Designing a minibinder against bacterial ribosomal protein uS11

The binder covers an exposed face of the β-sheet of uS11, a protein of the bacterial small ribosomal subunit. Valine, isoleucine and tryptophan form a hydrophobic patch there, with two histidines alongside and lysines around the rim.

Target sequence: MAKKNKKVVTQGIAHIHSTYQNTIVSFSDLKGNVFAWSSSGAIGYKGTKKKTPYAAGLAAAAAVEKAKEFGLKEVSILVKGVGPGKSTARKQIETSGFTIKDVKDVTPTPHNGTRPPKKILKREK

Starting binder, 94 residues: PRLSRRLRRRVRRILGQEYVDEYESATEANASEVLVEMMANAQLYVDENDFSPRKVRRLRRLVRRYRRRMESGEPVTVGDLRRFRDELVDVDDQ

The binder's third helix lies across this face, setting Val36, Met39 and Ala40 against the patch of target Ile24, Val34 and Trp37, while its second and fourth helices flank it. All structures and outcomes here come from a structure prediction model, so real binding may differ.

The first round puts serine in place of Glu18, a second-helix residue that grazes target His17 and Thr19. Predicted binding is about the same, and the starting design stays. Serine finds no lasting partner, but the glutamate apparently contributes little in this design.

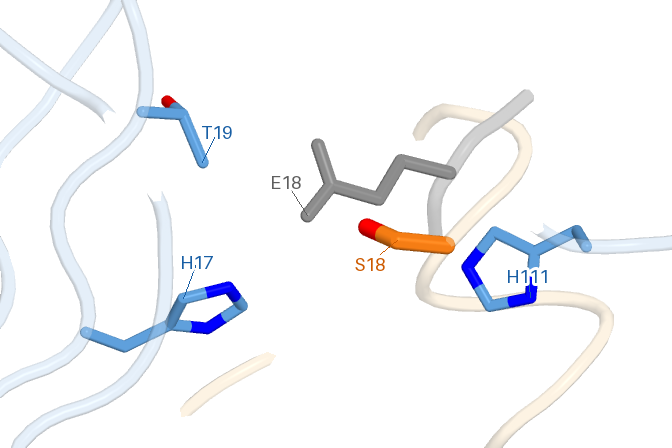
Serine (orange) in place of Glu18 (gray), with target His17, Thr19 and His111 in blue. The close-ups each come from a single predicted structure, whose polar contacts are dashed; the text goes by what most predictions agree on, which may be fewer bonds.

Next comes tyrosine in place of Ser32, which sits in the third helix against target Asn33 and Val34 and hydrogen-bonds to the Val34 backbone. Predicted binding is much weaker. No reliable docking emerges, probably because the ring cannot fit so close to the target loop.

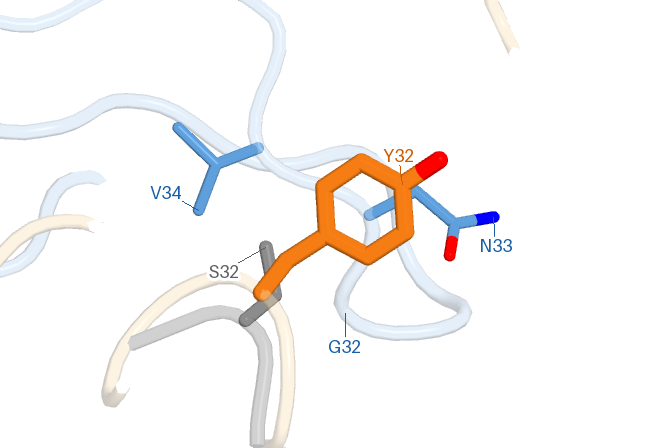
Tyrosine in place of Ser32, with target Gly32, Asn33 and Val34.

Round three tries leucine in place of Glu33, which rests on target His15 and hydrogen-bonds to it. The mutation is predicted to improve binding and is kept. Leucine still touches His15 and also reaches target Val34, suggesting that nonpolar packing is worth more here than the hydrogen bond.

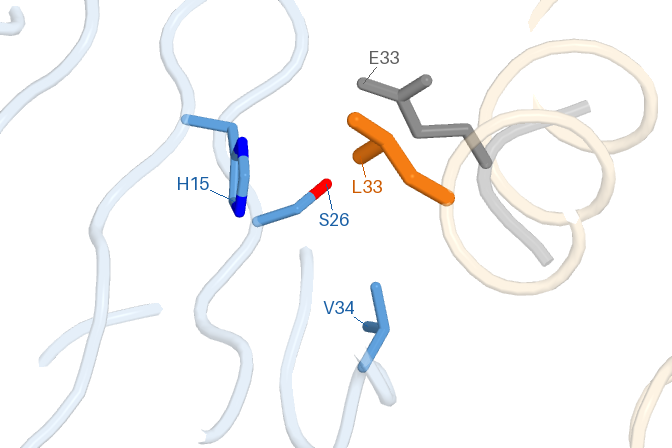
Leucine in place of Glu33, with target His15, Ser26 and Val34.

Farther along that helix, serine goes in place of Asn41, which only brushes target Asn22 and Ile24. The predicted effect is neutral, so asparagine stays. Serine makes no stable contact, though there seems little to lose.

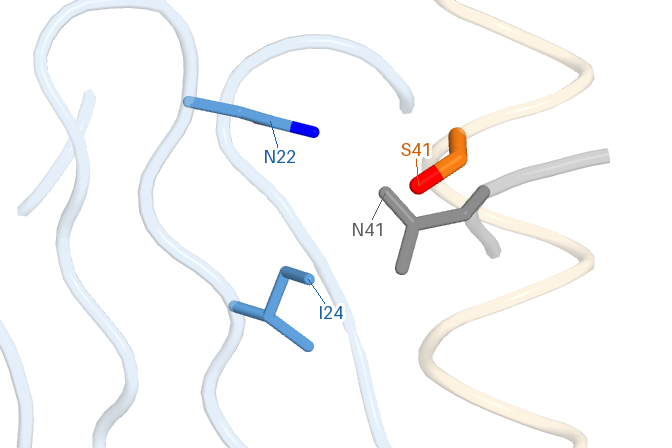
Serine in place of Asn41, with target Asn22 and Ile24.

In the fourth helix, isoleucine goes in place of Met70, now only lightly touching target Val34. The modelled interaction gets stronger, and Ile70 joins Leu33 in the best design so far. Isoleucine touches Val34 just as lightly, so the contacts do not explain the gain.

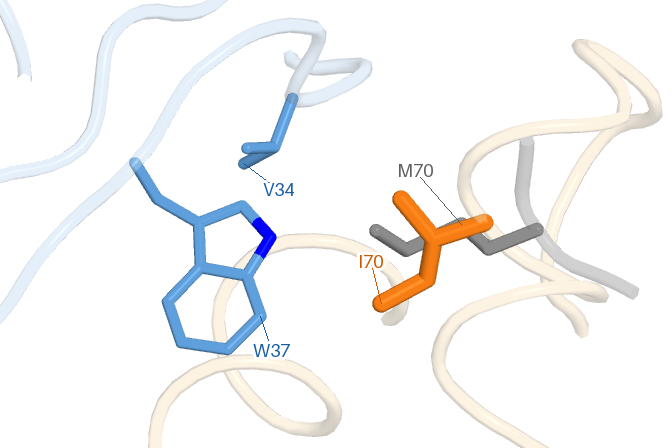
Isoleucine in place of Met70, with target Val34 and Trp37.

Round six puts histidine in place of Leu33, which spans target His15 and Val34. This variant underperforms in silico. Histidine holds His15 but not Val34, and binder Tyr19 leaves target Thr19 and Ile24. Like glutamate, histidine is probably too polar a neighbour for the valine.

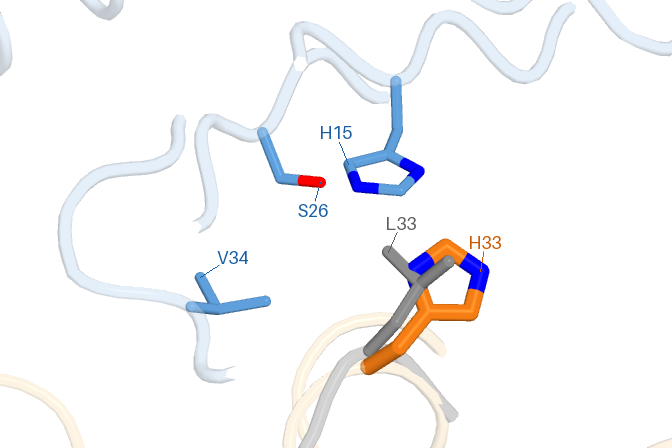
Histidine in place of Leu33, with target His15, Ser26 and Val34.

The next mutation is tryptophan in place of Glu22, the second helix's salt-bridge partner for target Lys80. The predicted effect is negative. Tryptophan only skims the lysine, and the binder shifts, losing contacts with target Thr19 and Ile24. Lost charge and added bulk may both contribute.

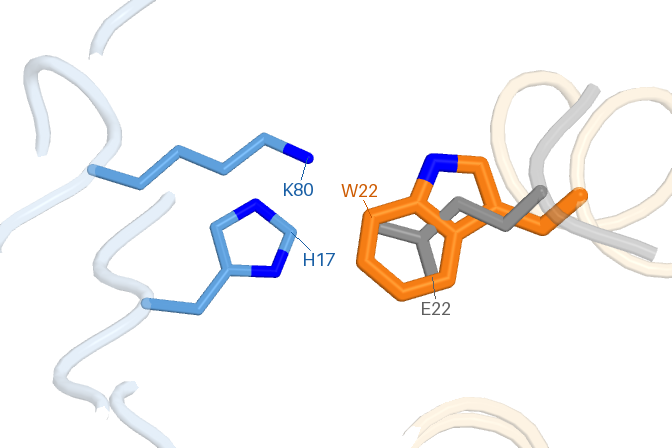
Tryptophan in place of Glu22, with target His17 and Lys80.

Valine then goes in place of Ser32, which nestles against target Asn33 and bonds to the Val34 backbone. The modelled interaction gets far weaker. Valine keeps only the packing against Val34, although binder Asn41 gains a hydrogen bond to target Asn22. The likely cost is the missing hydroxyl, plus branching in a tight space.

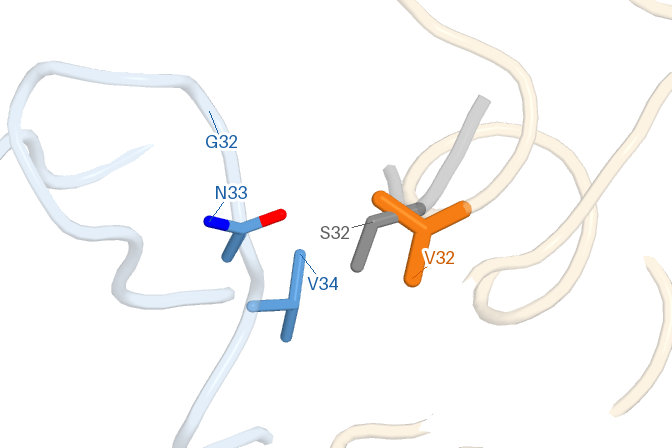
Valine in place of Ser32, with target Gly32, Asn33 and Val34.

Round nine tries glycine in place of Ser32, against the same target loop. Predicted binding is weaker. Glycine scarcely reaches Val34, and the binder shifts, gaining fourth-helix contacts while losing others. Since glycine cannot crowd anything, small size alone seems insufficient, and the serine's hydrogen bond probably matters.

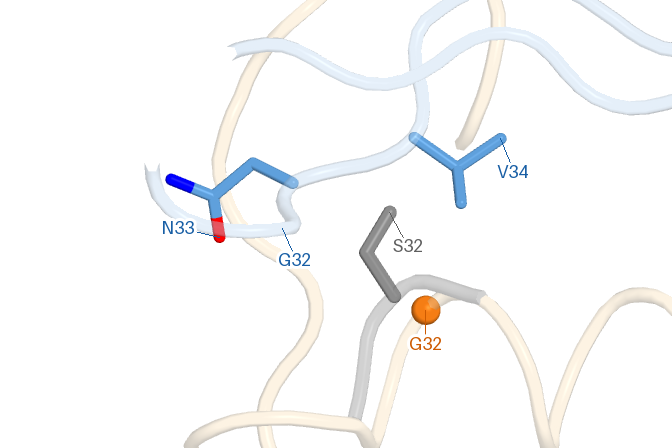
Glycine in place of Ser32, with target Gly32, Asn33 and Val34.

In the second helix, tryptophan goes in place of Gln17, which has no regular target partner. Predicted binding hardly moves, and the mutation is dropped. The ring meets target Pro117 and polar contacts appear elsewhere, but these apparently add little.

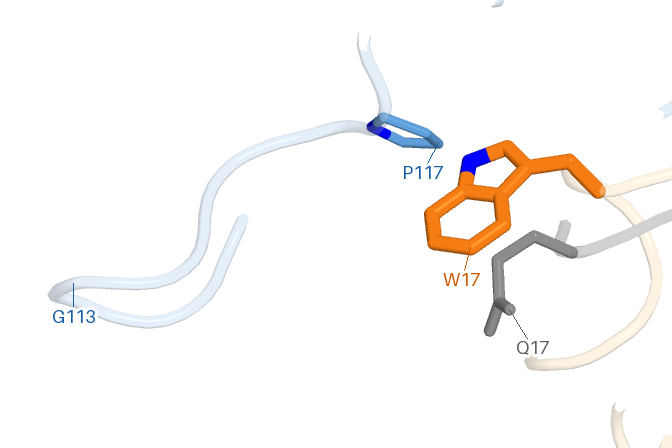
Tryptophan in place of binder Gln17, with target Gly113 and Pro117.

Next is histidine in place of Glu18, which in the best design so far hydrogen-bonds to target His17. This is predicted to impair binding. The new histidine finds no steady contact, and binder Tyr19 comes off target Thr19 and Ile24; either loss could be responsible.

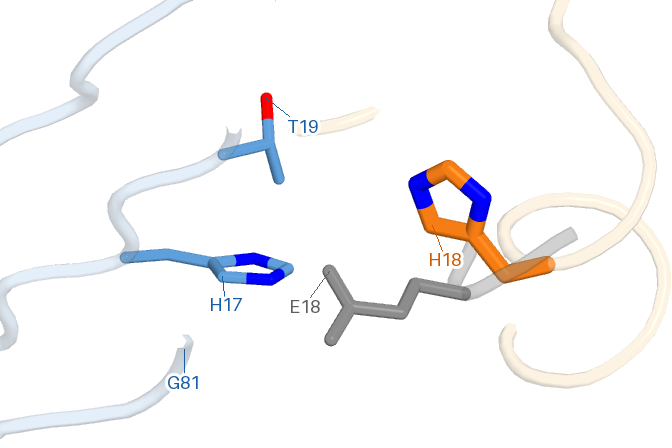
Histidine in place of Glu18, with target His17, Thr19 and Gly81.

Round twelve puts aspartate in place of Glu37, a third-helix residue that hydrogen-bonds to target His17 and lies against both it and Ile24. The two designs perform alike in silico, so glutamate stays. Aspartate preserves the bond and the Ile24 contact, suggesting that either length of acid serves.

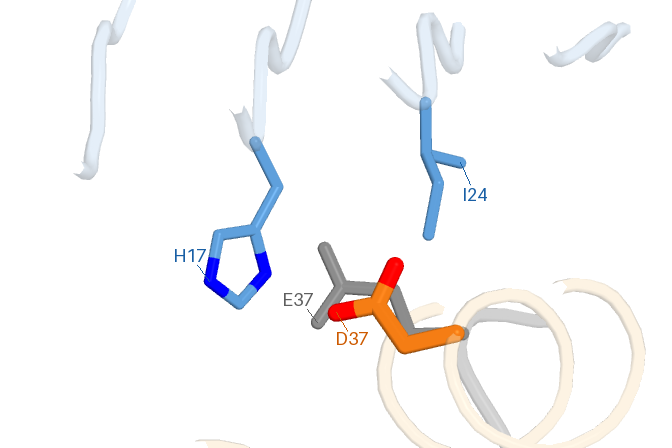
Aspartate in place of Glu37, with target His17 and Ile24.

Isoleucine then goes in place of Tyr19, which reaches from the second helix to target His17, Thr19 and Ile24. The variant outperforms the best design so far in silico and replaces it. Isoleucine only grazes His17 and Ile24, while binder Asn41 gains a hydrogen bond to target Asn22. Removing the ring may let neighbouring residues settle better.

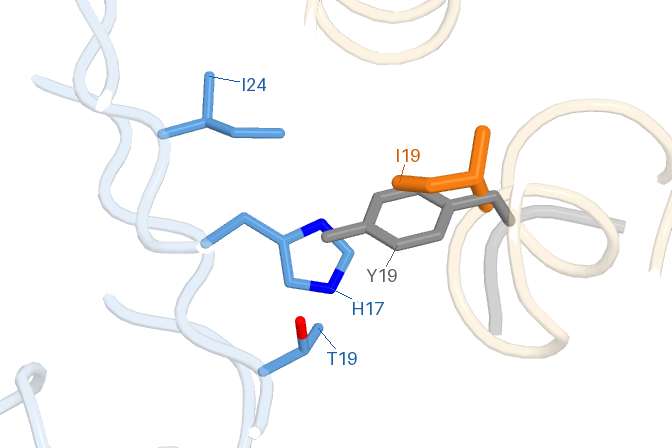
Isoleucine in place of binder Tyr19, with target His17, Thr19 and Ile24.

On this background, serine is again tried in place of Glu18, which now leans on target Thr19. The predicted effect is strongly negative. Serine makes only glancing contact with target His17 and Thr19. The same mutation was neutral in round one, so perhaps the glutamate matters more once binder Tyr19 no longer covers Thr19.

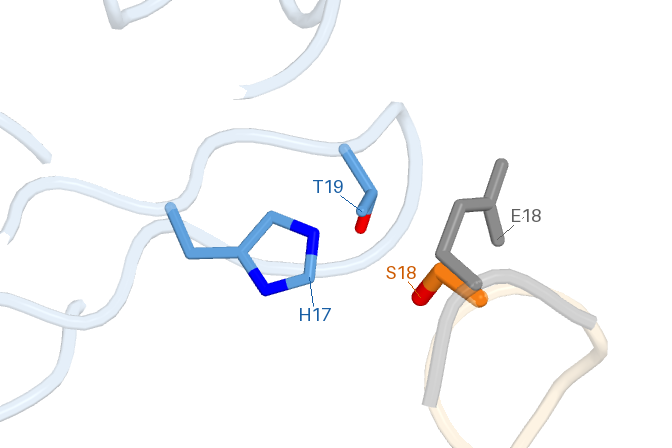
Serine in place of Glu18, with target His17 and Thr19.

Round fifteen tries histidine in place of Glu37, still bonded to target His17 and touching Ile24. The modelled interaction gets weaker. Histidine packs against both without the hydrogen bond, and binder Glu22 bonds to His17 instead, giving up its salt bridge to target Lys80. An acid at 37 seems to leave Glu22 free for the lysine.

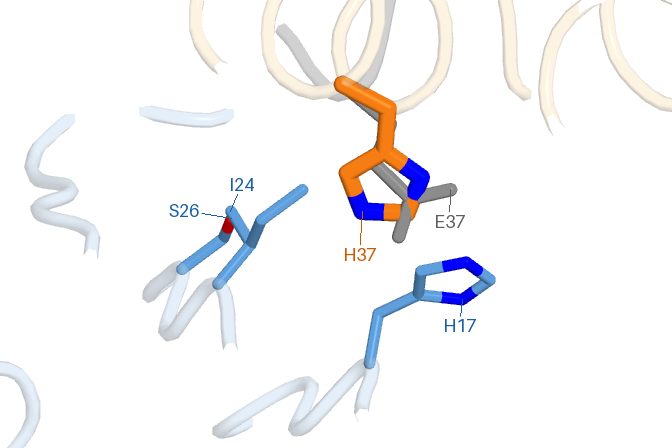
Histidine in place of Glu37, with target His17, Ile24 and Ser26.

In the fourth helix, tryptophan goes in place of Glu71, which skims target Met1 and Trp37. Predicted binding is essentially unchanged, and glutamate is retained. The ring lies against target Trp37 and Phe70, and the contacts do not reveal why this brings no benefit.

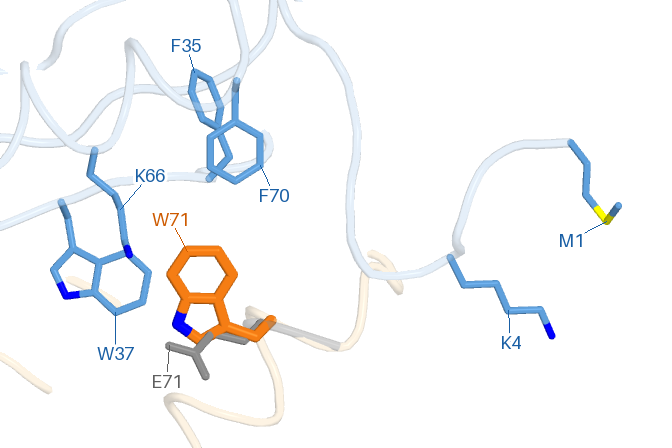
Tryptophan in place of Glu71, with target residues including Met1, Trp37 and Phe70.

The next mutation is valine in place of Asn41, now hydrogen-bonded to target Asn22. It underperforms in silico. Valine makes no lasting contact, and binder Glu18 and Glu22 lose packing. Losing the bond is the likely cause, which fits serine having been tolerated before that bond formed.

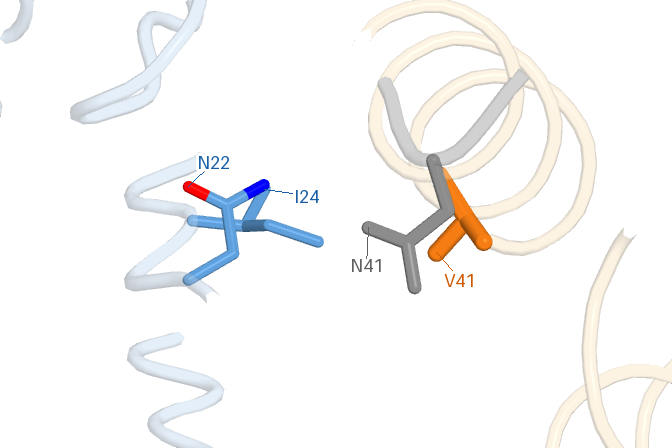
Valine in place of Asn41, with target Asn22 and Ile24.

Round eighteen puts methionine in place of Ile19, which lightly touches target His17 and Ile24. Predicted binding is weaker. Methionine settles on nothing, and the binder shifts, loosening the packing of its Glu18 and Glu22. A compact, branched side chain may position this helix better than a long, flexible one.

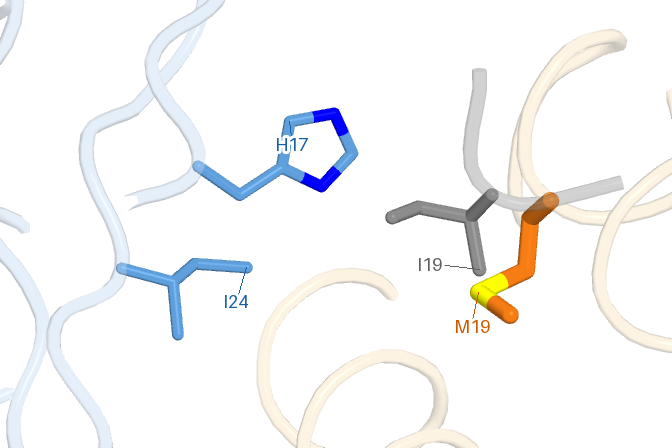
Methionine in place of Ile19, with target His17 and Ile24.

Aspartate then goes in place of Gly73, in a binder loop with no stable target contact. The predicted effect is negligible, and glycine stays. Aspartate finds no partner either, presumably because it lies outside the interface.

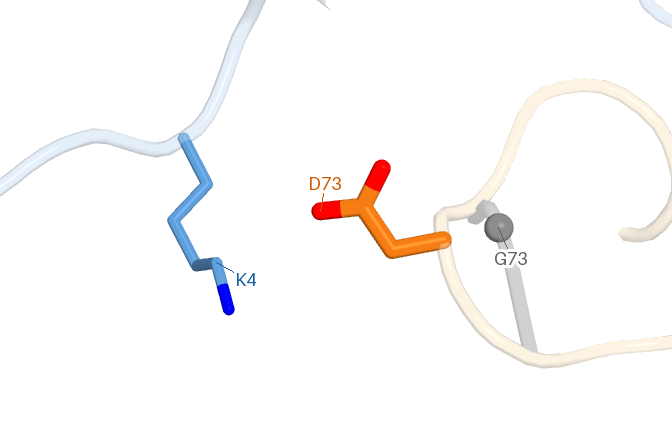
Aspartate in place of Gly73, with target Lys4.

The best design overall carries leucine in place of Glu33, isoleucine in place of Met70 and isoleucine in place of Tyr19. Its predicted binding is much stronger than that of the starting design, and its interface is confidently modelled.

Final sequence: PRLSRRLRRRVRRILGQEIVDEYESATEANASLVLVEMMANAQLYVDENDFSPRKVRRLRRLVRRYRRRIESGEPVTVGDLRRFRDELVDVDDQ

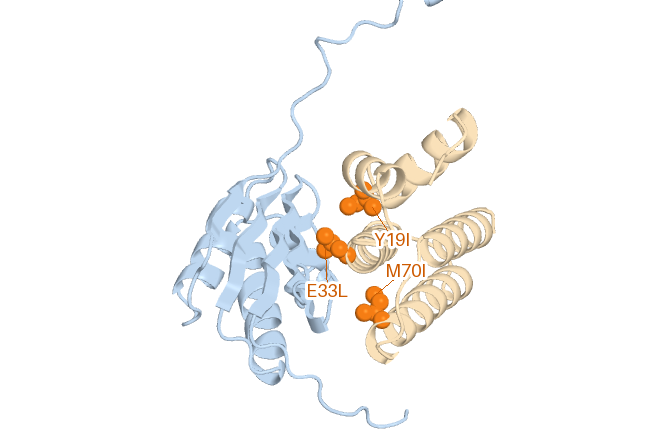
The final complex, with the target pale blue, the binder pale orange and the mutated side chains as orange spheres.

Against this target, the predictions favor a helix that lays nonpolar side chains across the sheet: binder Leu33 on target His15 and Val34, Val36 on Val34 and Trp37, Met39 on Trp37, and Ala40 on Ile24. Binder Arg67 and Ile70 also meet target Trp37 in the final model, while binder Leu44 and Asp47 engage target Lys50. Of these positions, only 33 and 70 were varied.

Around that core they favor specific polar partners: binder Ser32 for the target Val34 backbone, either acid at 37 for target His17, Glu22 for target Lys80, and Asn41 for target Asn22. Isoleucine is preferred at binder position 19, with Glu18 kept beside it to cover target Thr19. They disfavor replacing Ser32, especially with something larger, as well as polar residues at 33 and rings in place of the acids at 18, 22 and 37. Extra tryptophans at the edge add contacts without improving predicted binding.